A nanobody against a cysteine-rich CPCC domain protein

The surface that this nanobody covered was a mostly helical patch, mixing polar and hydrophobic side chains, on a cysteine-rich CPCC domain-containing protein from Stappiaceae. All structures and effects on binding were computed rather than measured, and may be mistaken.

The target: MNRQTACKCCGYNTIGPEGDDSYEICPVCFWEADPVQNANPEFAGGANVPSPDEARRTFSAIGACEPRFLEQVRMPHFTEFPENN

The starting nanobody: QVQLVESGGGPVEAGGSLRLSCAASGRTDDILAMAWFRQAPGKEREFLSVLLISTGFTSIADSVKGRFTMSRDPAKITVYLQMNGLKPEDTAVYYCAAKVRVGPGVIRDDDAVDDWGQGTQVTVSS

Predicted starting complex, target first:
């Protein structure tokens, strides 16, 4: 069983074991795992429009990395919480 | 720290309207979002709406969509809850909430709220 890794935006374990450069989209917040953005917190305009820092702020406020994804995101599953992985 | 003061509550007849205000003071530059909750007697606190400070984006809970709207004063950190078509089941203490810290949690979950107001009572008579 391959462990999930943490999404750099929301922190839940929703990204496959290839992690930060997988280009997977987190189902909880809709952040795309872009290796350049994941490594550079202020870098906007990669696979994601907002920077990681901006996306984290937005997620904490509304539950999605950008408002446009709010109707598509979901709550994390129990196994996705950091303490349960 | 952010201090939140609600106002505008009171008695109102069914079908009426009220506008609640929440004024924020203190370290208001750090506010990410402001939200409204309510708690009716004997019930758990219910999320109603959130406003993202950076963009003005708002989201309204399905239970009050079409009757309640949230807005802010463009010049200061004051948010409003316009409540129309009020019903007796809207009777509750209404709370303003602020999210200041990035994670953990989302303001919609009341455990993730950083600062609460004292609340303002709304009482809707039939």
């Amino acid at each position: 069983m391959n462990r999930q890794t943490a999404c750099k935006c929301c922190g839940y374990n929703t990204i496959g074991p290839e992690g930060d450069d997988s280009y997977e989209i987190c189902p909880v917040c809709f952040w795309e795992a872009d290796p350049v953005q994941n490594a550079n917190p202020e870098f906007a305009g990669g696979a994601n429009v907002p920077s990681p820092d901006e996306a984290r702020r937005t997620f904490s406020a509304i539950g999605a990395c950008e408002p446009r994804f709010l109707e598509q995101v979901r709550m994390p599953h129990f196994t996705e919480f950091p303490e349960n992985n | 720290q952010v201090q939140l003061v609600e106002s505008g509550g009171g008695p109102v007849e069914a079908g009426g309207s009220l506008r609640l205000s929440c004024a924020a003071s203190g370290r208001t530059d750090d506010i990410l979002a402001m939200a409204w909750f309510r708690q009716a007697p004997g019930k758990e606190r219910e999320f109603l709406s959130v406003l993202l400070i950076s963009t003005g984006f708002t989201s309204i809970a399905d239970s009050v969509k079409g009757r309640f709207t949230m807005s802010r004063d463009p010049a200061k950190i004051t948010v409003y809850l316009q409540m129309n078509g009020l019903k007796p089941e809207d009777t509750a203490v209404y709370y303003c909430a602020a999210k200041v810290r990035v994670g953990p949690g989302v303001i919609r979950d009341d455990d993730a709220v950083d600062d609460w107001g004292q609340g303002t009572q709304v009482t809707v008579s039939s």

Residues are numbered sequentially along each chain, not by an antibody scheme. The binder's CDR1 and CDR2 lay against the target's R57, T58, A61, I62, P67 and L70, while CDR3 ran along R56 to G63. Each mutant was built on the incumbent, the best design so far, and compared with it.

The first mutant carried K99→L and V102→L in CDR3. K99 had rested against the target's S60, and V102 against its R56 and R57. Predicted binding was far weaker, and no reliable pose emerged. Losing the lysine's polar tip or reshaping the valine could each have been responsible.

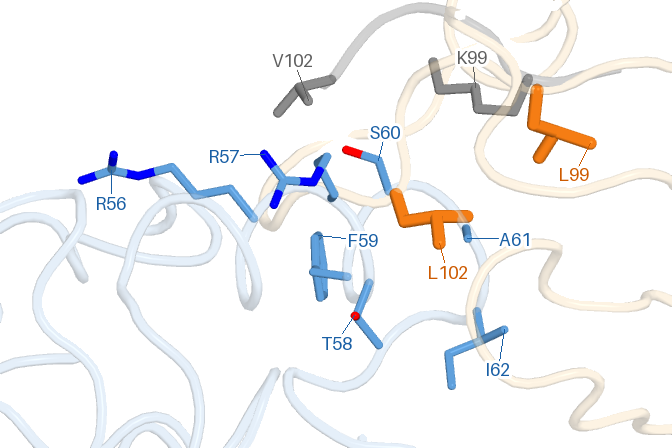
V102→L and K99→L on the earlier pose beside target R56 to I62, with old side chains gray, new ones orange and target residues blue. Each close-up shows one of several predicted models, with close polar atoms joined by dashes; some don't hold up in repeat predictions, and the text doesn't count them.

Next came G103→I and R108→K. The backbone of G103 had hydrogen-bonded to the target's S60, while R108 only grazed its I62 and L70. This pair made predicted binding much weaker, leaving no dependable pose. Glycine permits backbone shapes that branched isoleucine resists, so the loop may have been strained, although R108→K could have contributed.

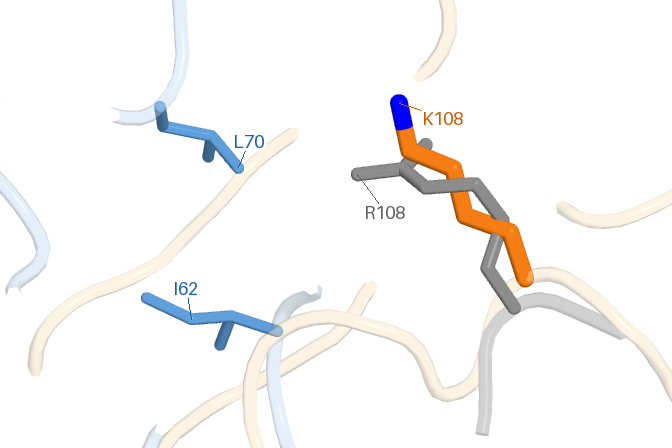
R108→K on the earlier pose, with target I62 and L70.

G105→L and I107→N altered a glycine that skimmed the target's S60 and an isoleucine whose backbone hydrogen-bonded to that serine's backbone. Predicted binding weakened sharply, and the binder could not be placed with confidence. Asparagine can make the same backbone bond, so any harm at 107 probably came from trading a hydrophobic side chain for a polar one.

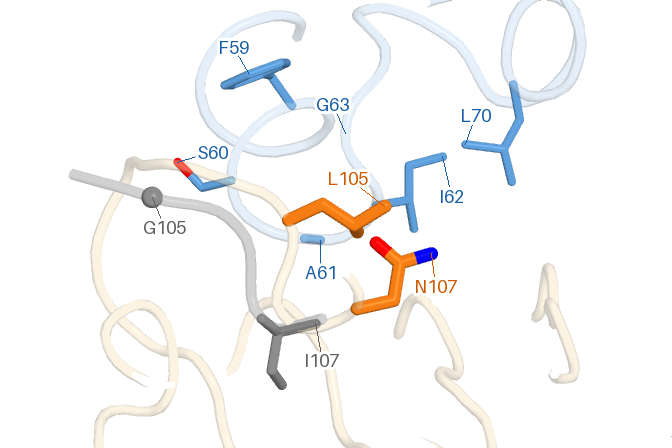
G105→L and I107→N on the earlier pose, with target F59 to G63 and L70.

V50→A in CDR2 was paired with R101→K in CDR3. V50 had lightly touched the target's A61 and I62, and R101 its S60. The result was far weaker predicted binding, with no trustworthy pose. Such faint contacts did not explain so large a loss.

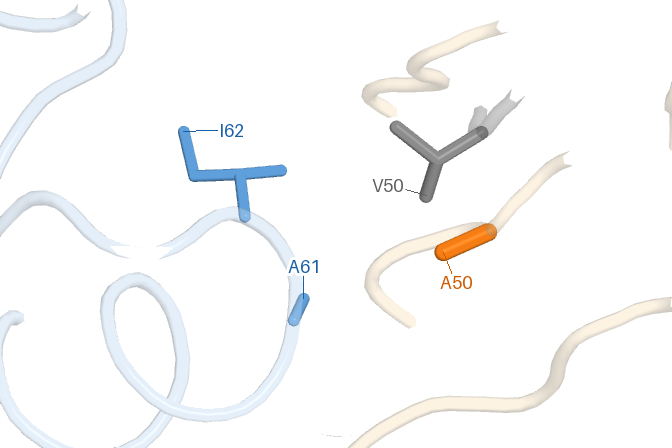
V50→A, with target A61 and I62.

Another mutant combined A33→I in CDR1 with G105→A. A33 had sat against the target's A61, and G105 at the edge of its S60. Predicted binding was much weaker and the pose uncertain. Two alanines in contact leave little room, so isoleucine may have crowded the site, though the mutations were not separated.

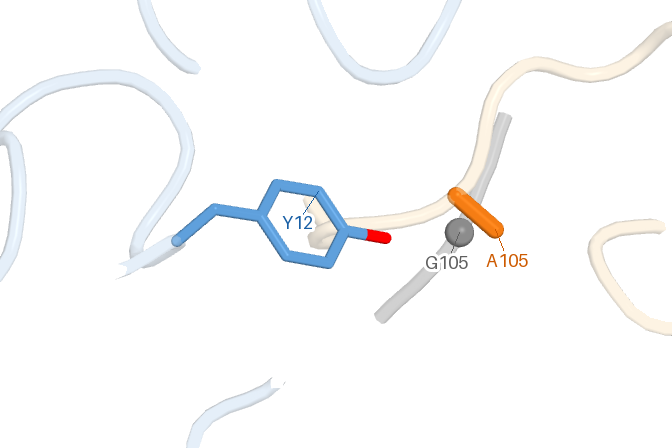
G105→A on the earlier pose, with target Y12.

P104→R and V106→P removed one CDR3 proline and introduced another. P104 had made no lasting contact, whereas V106 lay on the target's F59, I62 and G63. Predicted binding became stronger, and this mutant became the incumbent. P106 kept the valine's partners, R104 found no steady partner, and the binder's I107 gained a backbone hydrogen bond to the backbone of the target's A61. Moving the rigid proline may have helped the loop line up with the target.

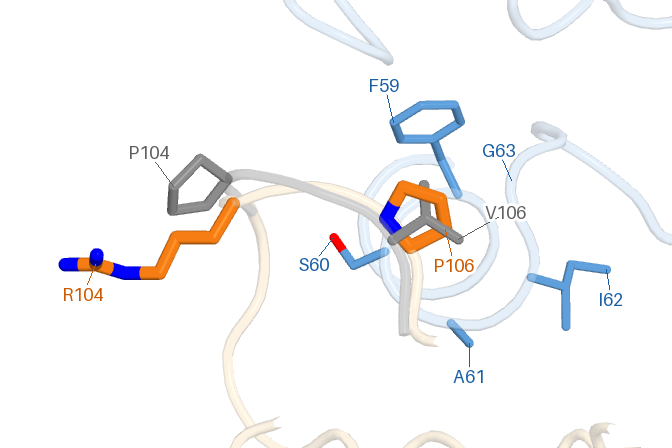
V106→P and P104→R, with target F59 to G63.

G103→Y and P106→R followed, at the glycine bonded to the target's S60 and the proline lying on its F59, I62 and G63. Far weaker predicted binding resulted, without a credible pose. Both side chains were much larger than those they replaced, and the arginine brought charge to a mostly nonpolar spot, so either may have fitted poorly.

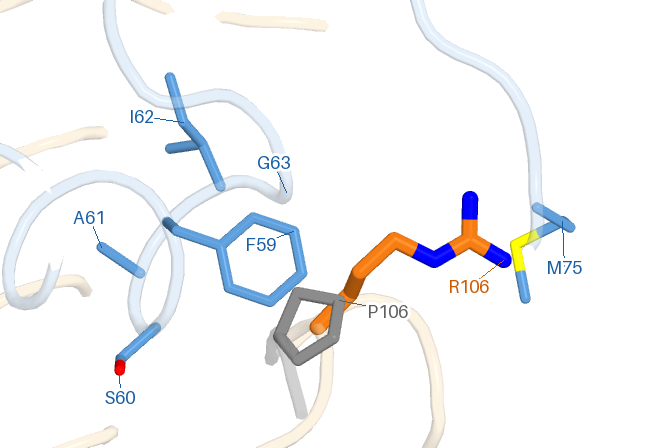
P106→R on the earlier pose, with target F59 to G63 and M75.

R101→T, G105→K and I107→M came together. R101 and G105 had only brushed the target's S60, and I107 had a backbone bond to its A61. Predicted binding was stronger, and these mutations joined the incumbent. M107 lay against A61 and paired with the backbones of S60 and A61. T101 still brushed S60, as did K105, which also grazed the target's Y12. The binder's unchanged R104 now rested on Y12, made a backbone hydrogen bond with it, and formed a salt bridge with the target's E83. The gain plausibly came from this wider footprint, though no single mutation could be credited. Evidently, 105 could accommodate a long side chain.

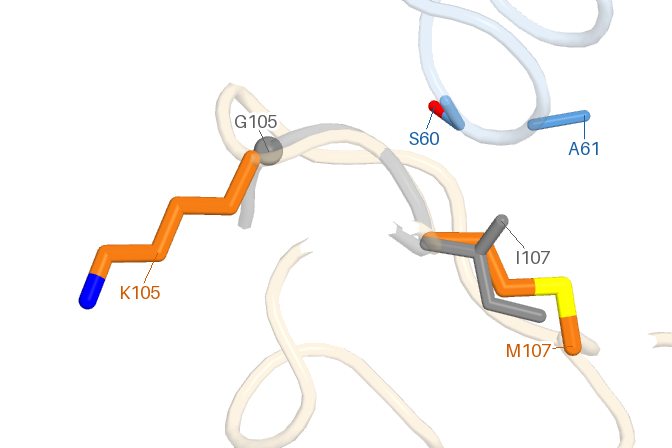
I107→M and G105→K, with target S60 and A61.

The next mutant had R104→W and P106→L. R104 had engaged the target's Y12, P82 and E83, and P106 now lay mainly on its G63. Predicted binding fell far below the incumbent's. W104 kept only the backbone bond to Y12, losing the packing and the salt bridge. L106 reached F59 as well as G63, but the target's A61 lost its contact with the binder's A33 and its backbone bond with M107. The missing charge and a shifted loop were both plausible causes.

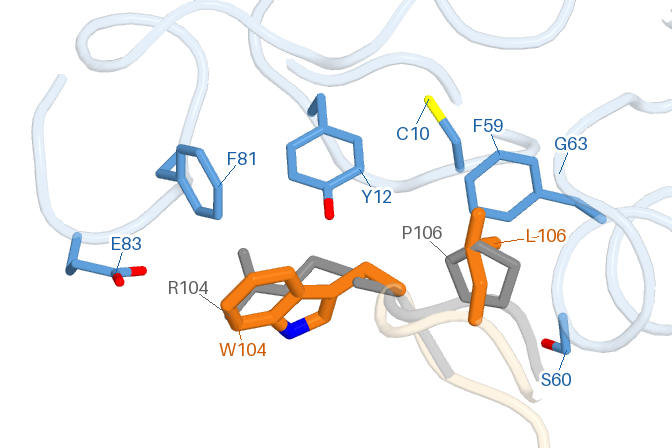
R104→W and P106→L, with target C10, Y12, F59, S60, G63, F81 and E83.

G103→N was then tried with P106→L, changing the residues that met the target's S60 and G63. Predicted binding was much weaker. N103 retained the backbone bond, and L106 again added F59. Elsewhere in the binder, L52 gained contact with the target's T58, T101 gained a backbone bond to S60, and K99 exchanged packing on S60 for a hydrogen bond. However, A33 came away from the target's A61, and V50 from its I62. The new polar contacts apparently did not make up for a poorer hydrophobic fit.

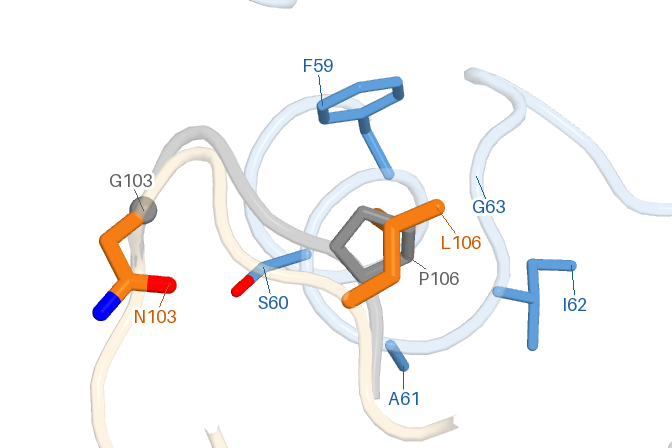
P106→L and G103→N, with target F59 to G63.

A33→D and F57→S changed the CDR1 alanine facing the target's A61 and the CDR2 phenylalanine spanning its I62, P67 and L70. They left predicted binding far weaker and the pose unresolved. Aspartate probably put a charge in a tight nonpolar spot, and serine could hardly cover the patch that the ring had filled.

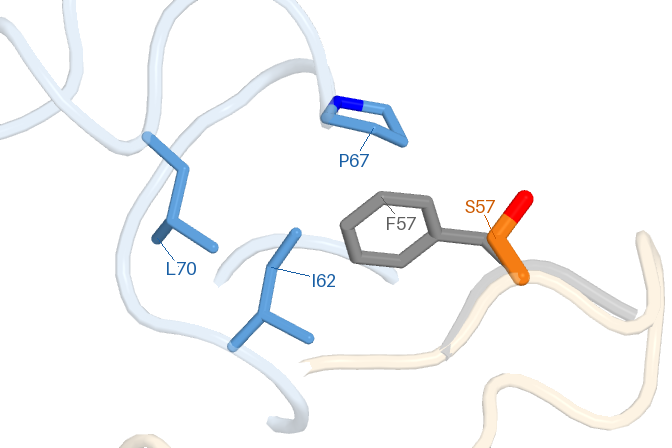
F57→S on the earlier pose, with target I62, P67 and L70.

L32→K, V50→W and G103→N were combined next. These binder residues had met the target's R57, I62 and S60, respectively. Predicted binding was greatly weakened, with no convincing placement. Lysine could have been repelled by R57, tryptophan may have been too large beside I62, and the loop again lacked its glycine.

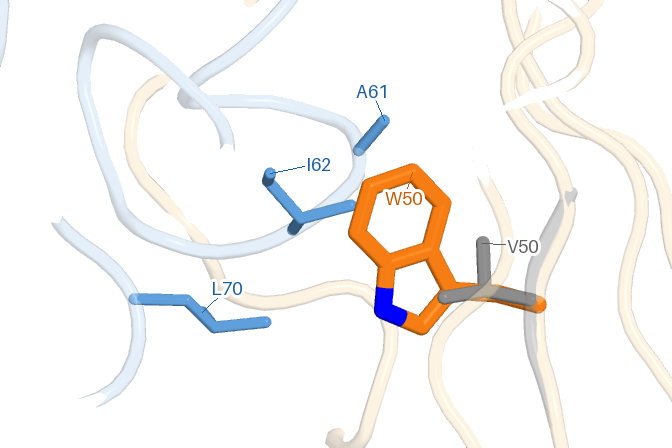
V50→W on the earlier pose, with target A61, I62 and L70.

V102→N and R104→S replaced the valine on the target's R56 and R57 and the arginine on its Y12, P82 and E83. Predicted binding was weaker. N102 touched R56 but not R57, and S104 kept the packing and backbone bond at Y12 but lost P82 and E83. As with tryptophan, the backbone bond survived and the salt bridge did not, suggesting that arginine's reach and charge mattered, although the change at 102 may have shared the cost.

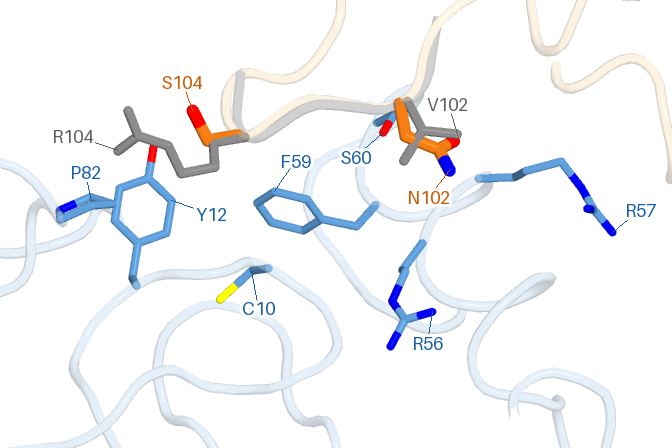
R104→S and V102→N, with target C10, Y12, R56, R57, F59, S60 and P82.

A33→G and M34→L altered neighbors in CDR1. A33 had pressed on the target's A61, while M34 had no regular contact. Predicted binding grew stronger, and both mutations were carried forward. G33 only skimmed A61, and L34 stayed off the target. The binder's L52 gained contact with the target's T58, and P106 with its F59, while M107 lost its backbone bond to A61. Removing a methyl group may have let the surfaces settle differently, consistent with the poor showing of larger residues at 33, but L34 could also have acted from within the fold.

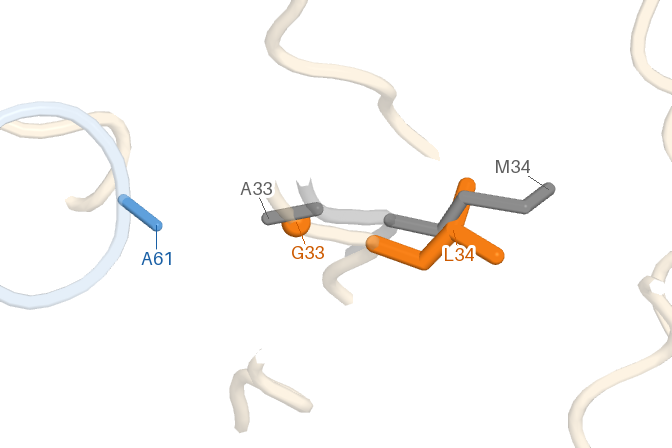
A33→G and M34→L, with target A61.

F57→M and K99→F changed the ring covering the target's I62, P67 and L70 and the lysine against its S60. Much weaker predicted binding followed, and no firm pose was found. Methionine is hydrophobic but lacks a broad, flat face, and phenylalanine, like leucine earlier, removed the charge at 99. Either might explain the loss.

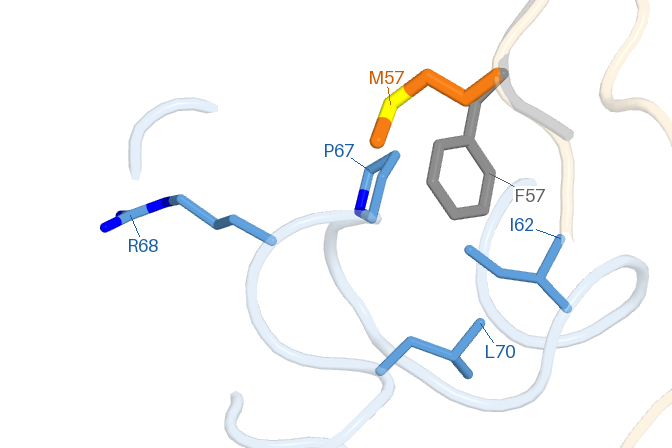
F57→M on the earlier pose, with target I62, P67, R68 and L70.

V102→F and G103→L enlarged the valine on the target's R56 and R57 and the glycine bonded to its S60. Predicted binding came out far weaker. F102 kept R56 but lost R57, as asparagine had, while L103 preserved the backbone bond. That bond therefore did not require glycine, and any advantage of glycine more likely lay in its small size or flexibility.

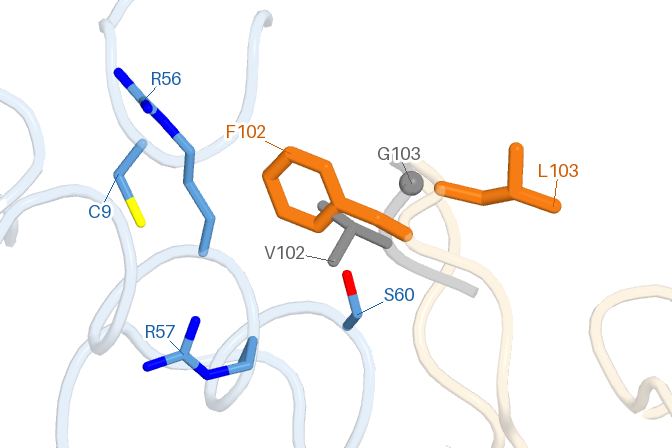
V102→F and G103→L, with target C9, R56, R57 and S60.

The best design overall carried A33→G, M34→L, R101→T, P104→R, G105→K, V106→P and I107→M. Its interface was modelled with confidence, and its predicted binding was far stronger than the starting nanobody's.

Its sequence: QVQLVESGGGPVEAGGSLRLSCAASGRTDDILGLAWFRQAPGKEREFLSVLLISTGFTSIADSVKGRFTMSRDPAKITVYLQMNGLKPEDTAVYYCAAKVTVGRKPMRDDDAVDDWGQGTQVTVSS

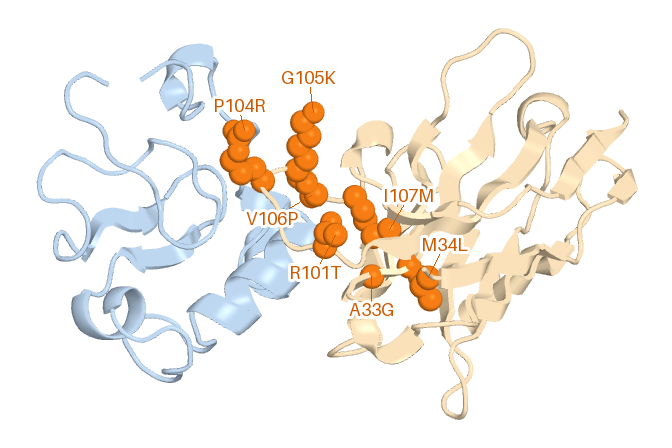
The whole final complex, with the target pale blue, the binder pale orange and side chains that differ from the start as orange spheres.

On this target, the predictions favored a CDR3 lying close along the helix, with backbone hydrogen bonds from the binder's G103 and M107 to the target's S60, and K99 alongside. They favored a compact proline at 106 over the target's F59 and G63, a hydrophobic residue at 107 against its A61, and a long, positive arginine at 104 reaching its G11, Y12, P82 and E83. Hydrophobic side chains carried the rest: the binder's F57 covered the target's I62, P67 and L70, V50 met I62, L52 met T58 and P67, L32 met R57, and V102 met R56 and R57. Binder position 33, facing A61, did best when very small.

The predictions disfavored mutants with bulk or charge at 33, any side chain at 103, leucine or arginine at 106, or a replacement for V50, F57, K99, V102 or R104. Because mutations always came in groups, these preferences were inferences, best supported where several different replacements pointed the same way.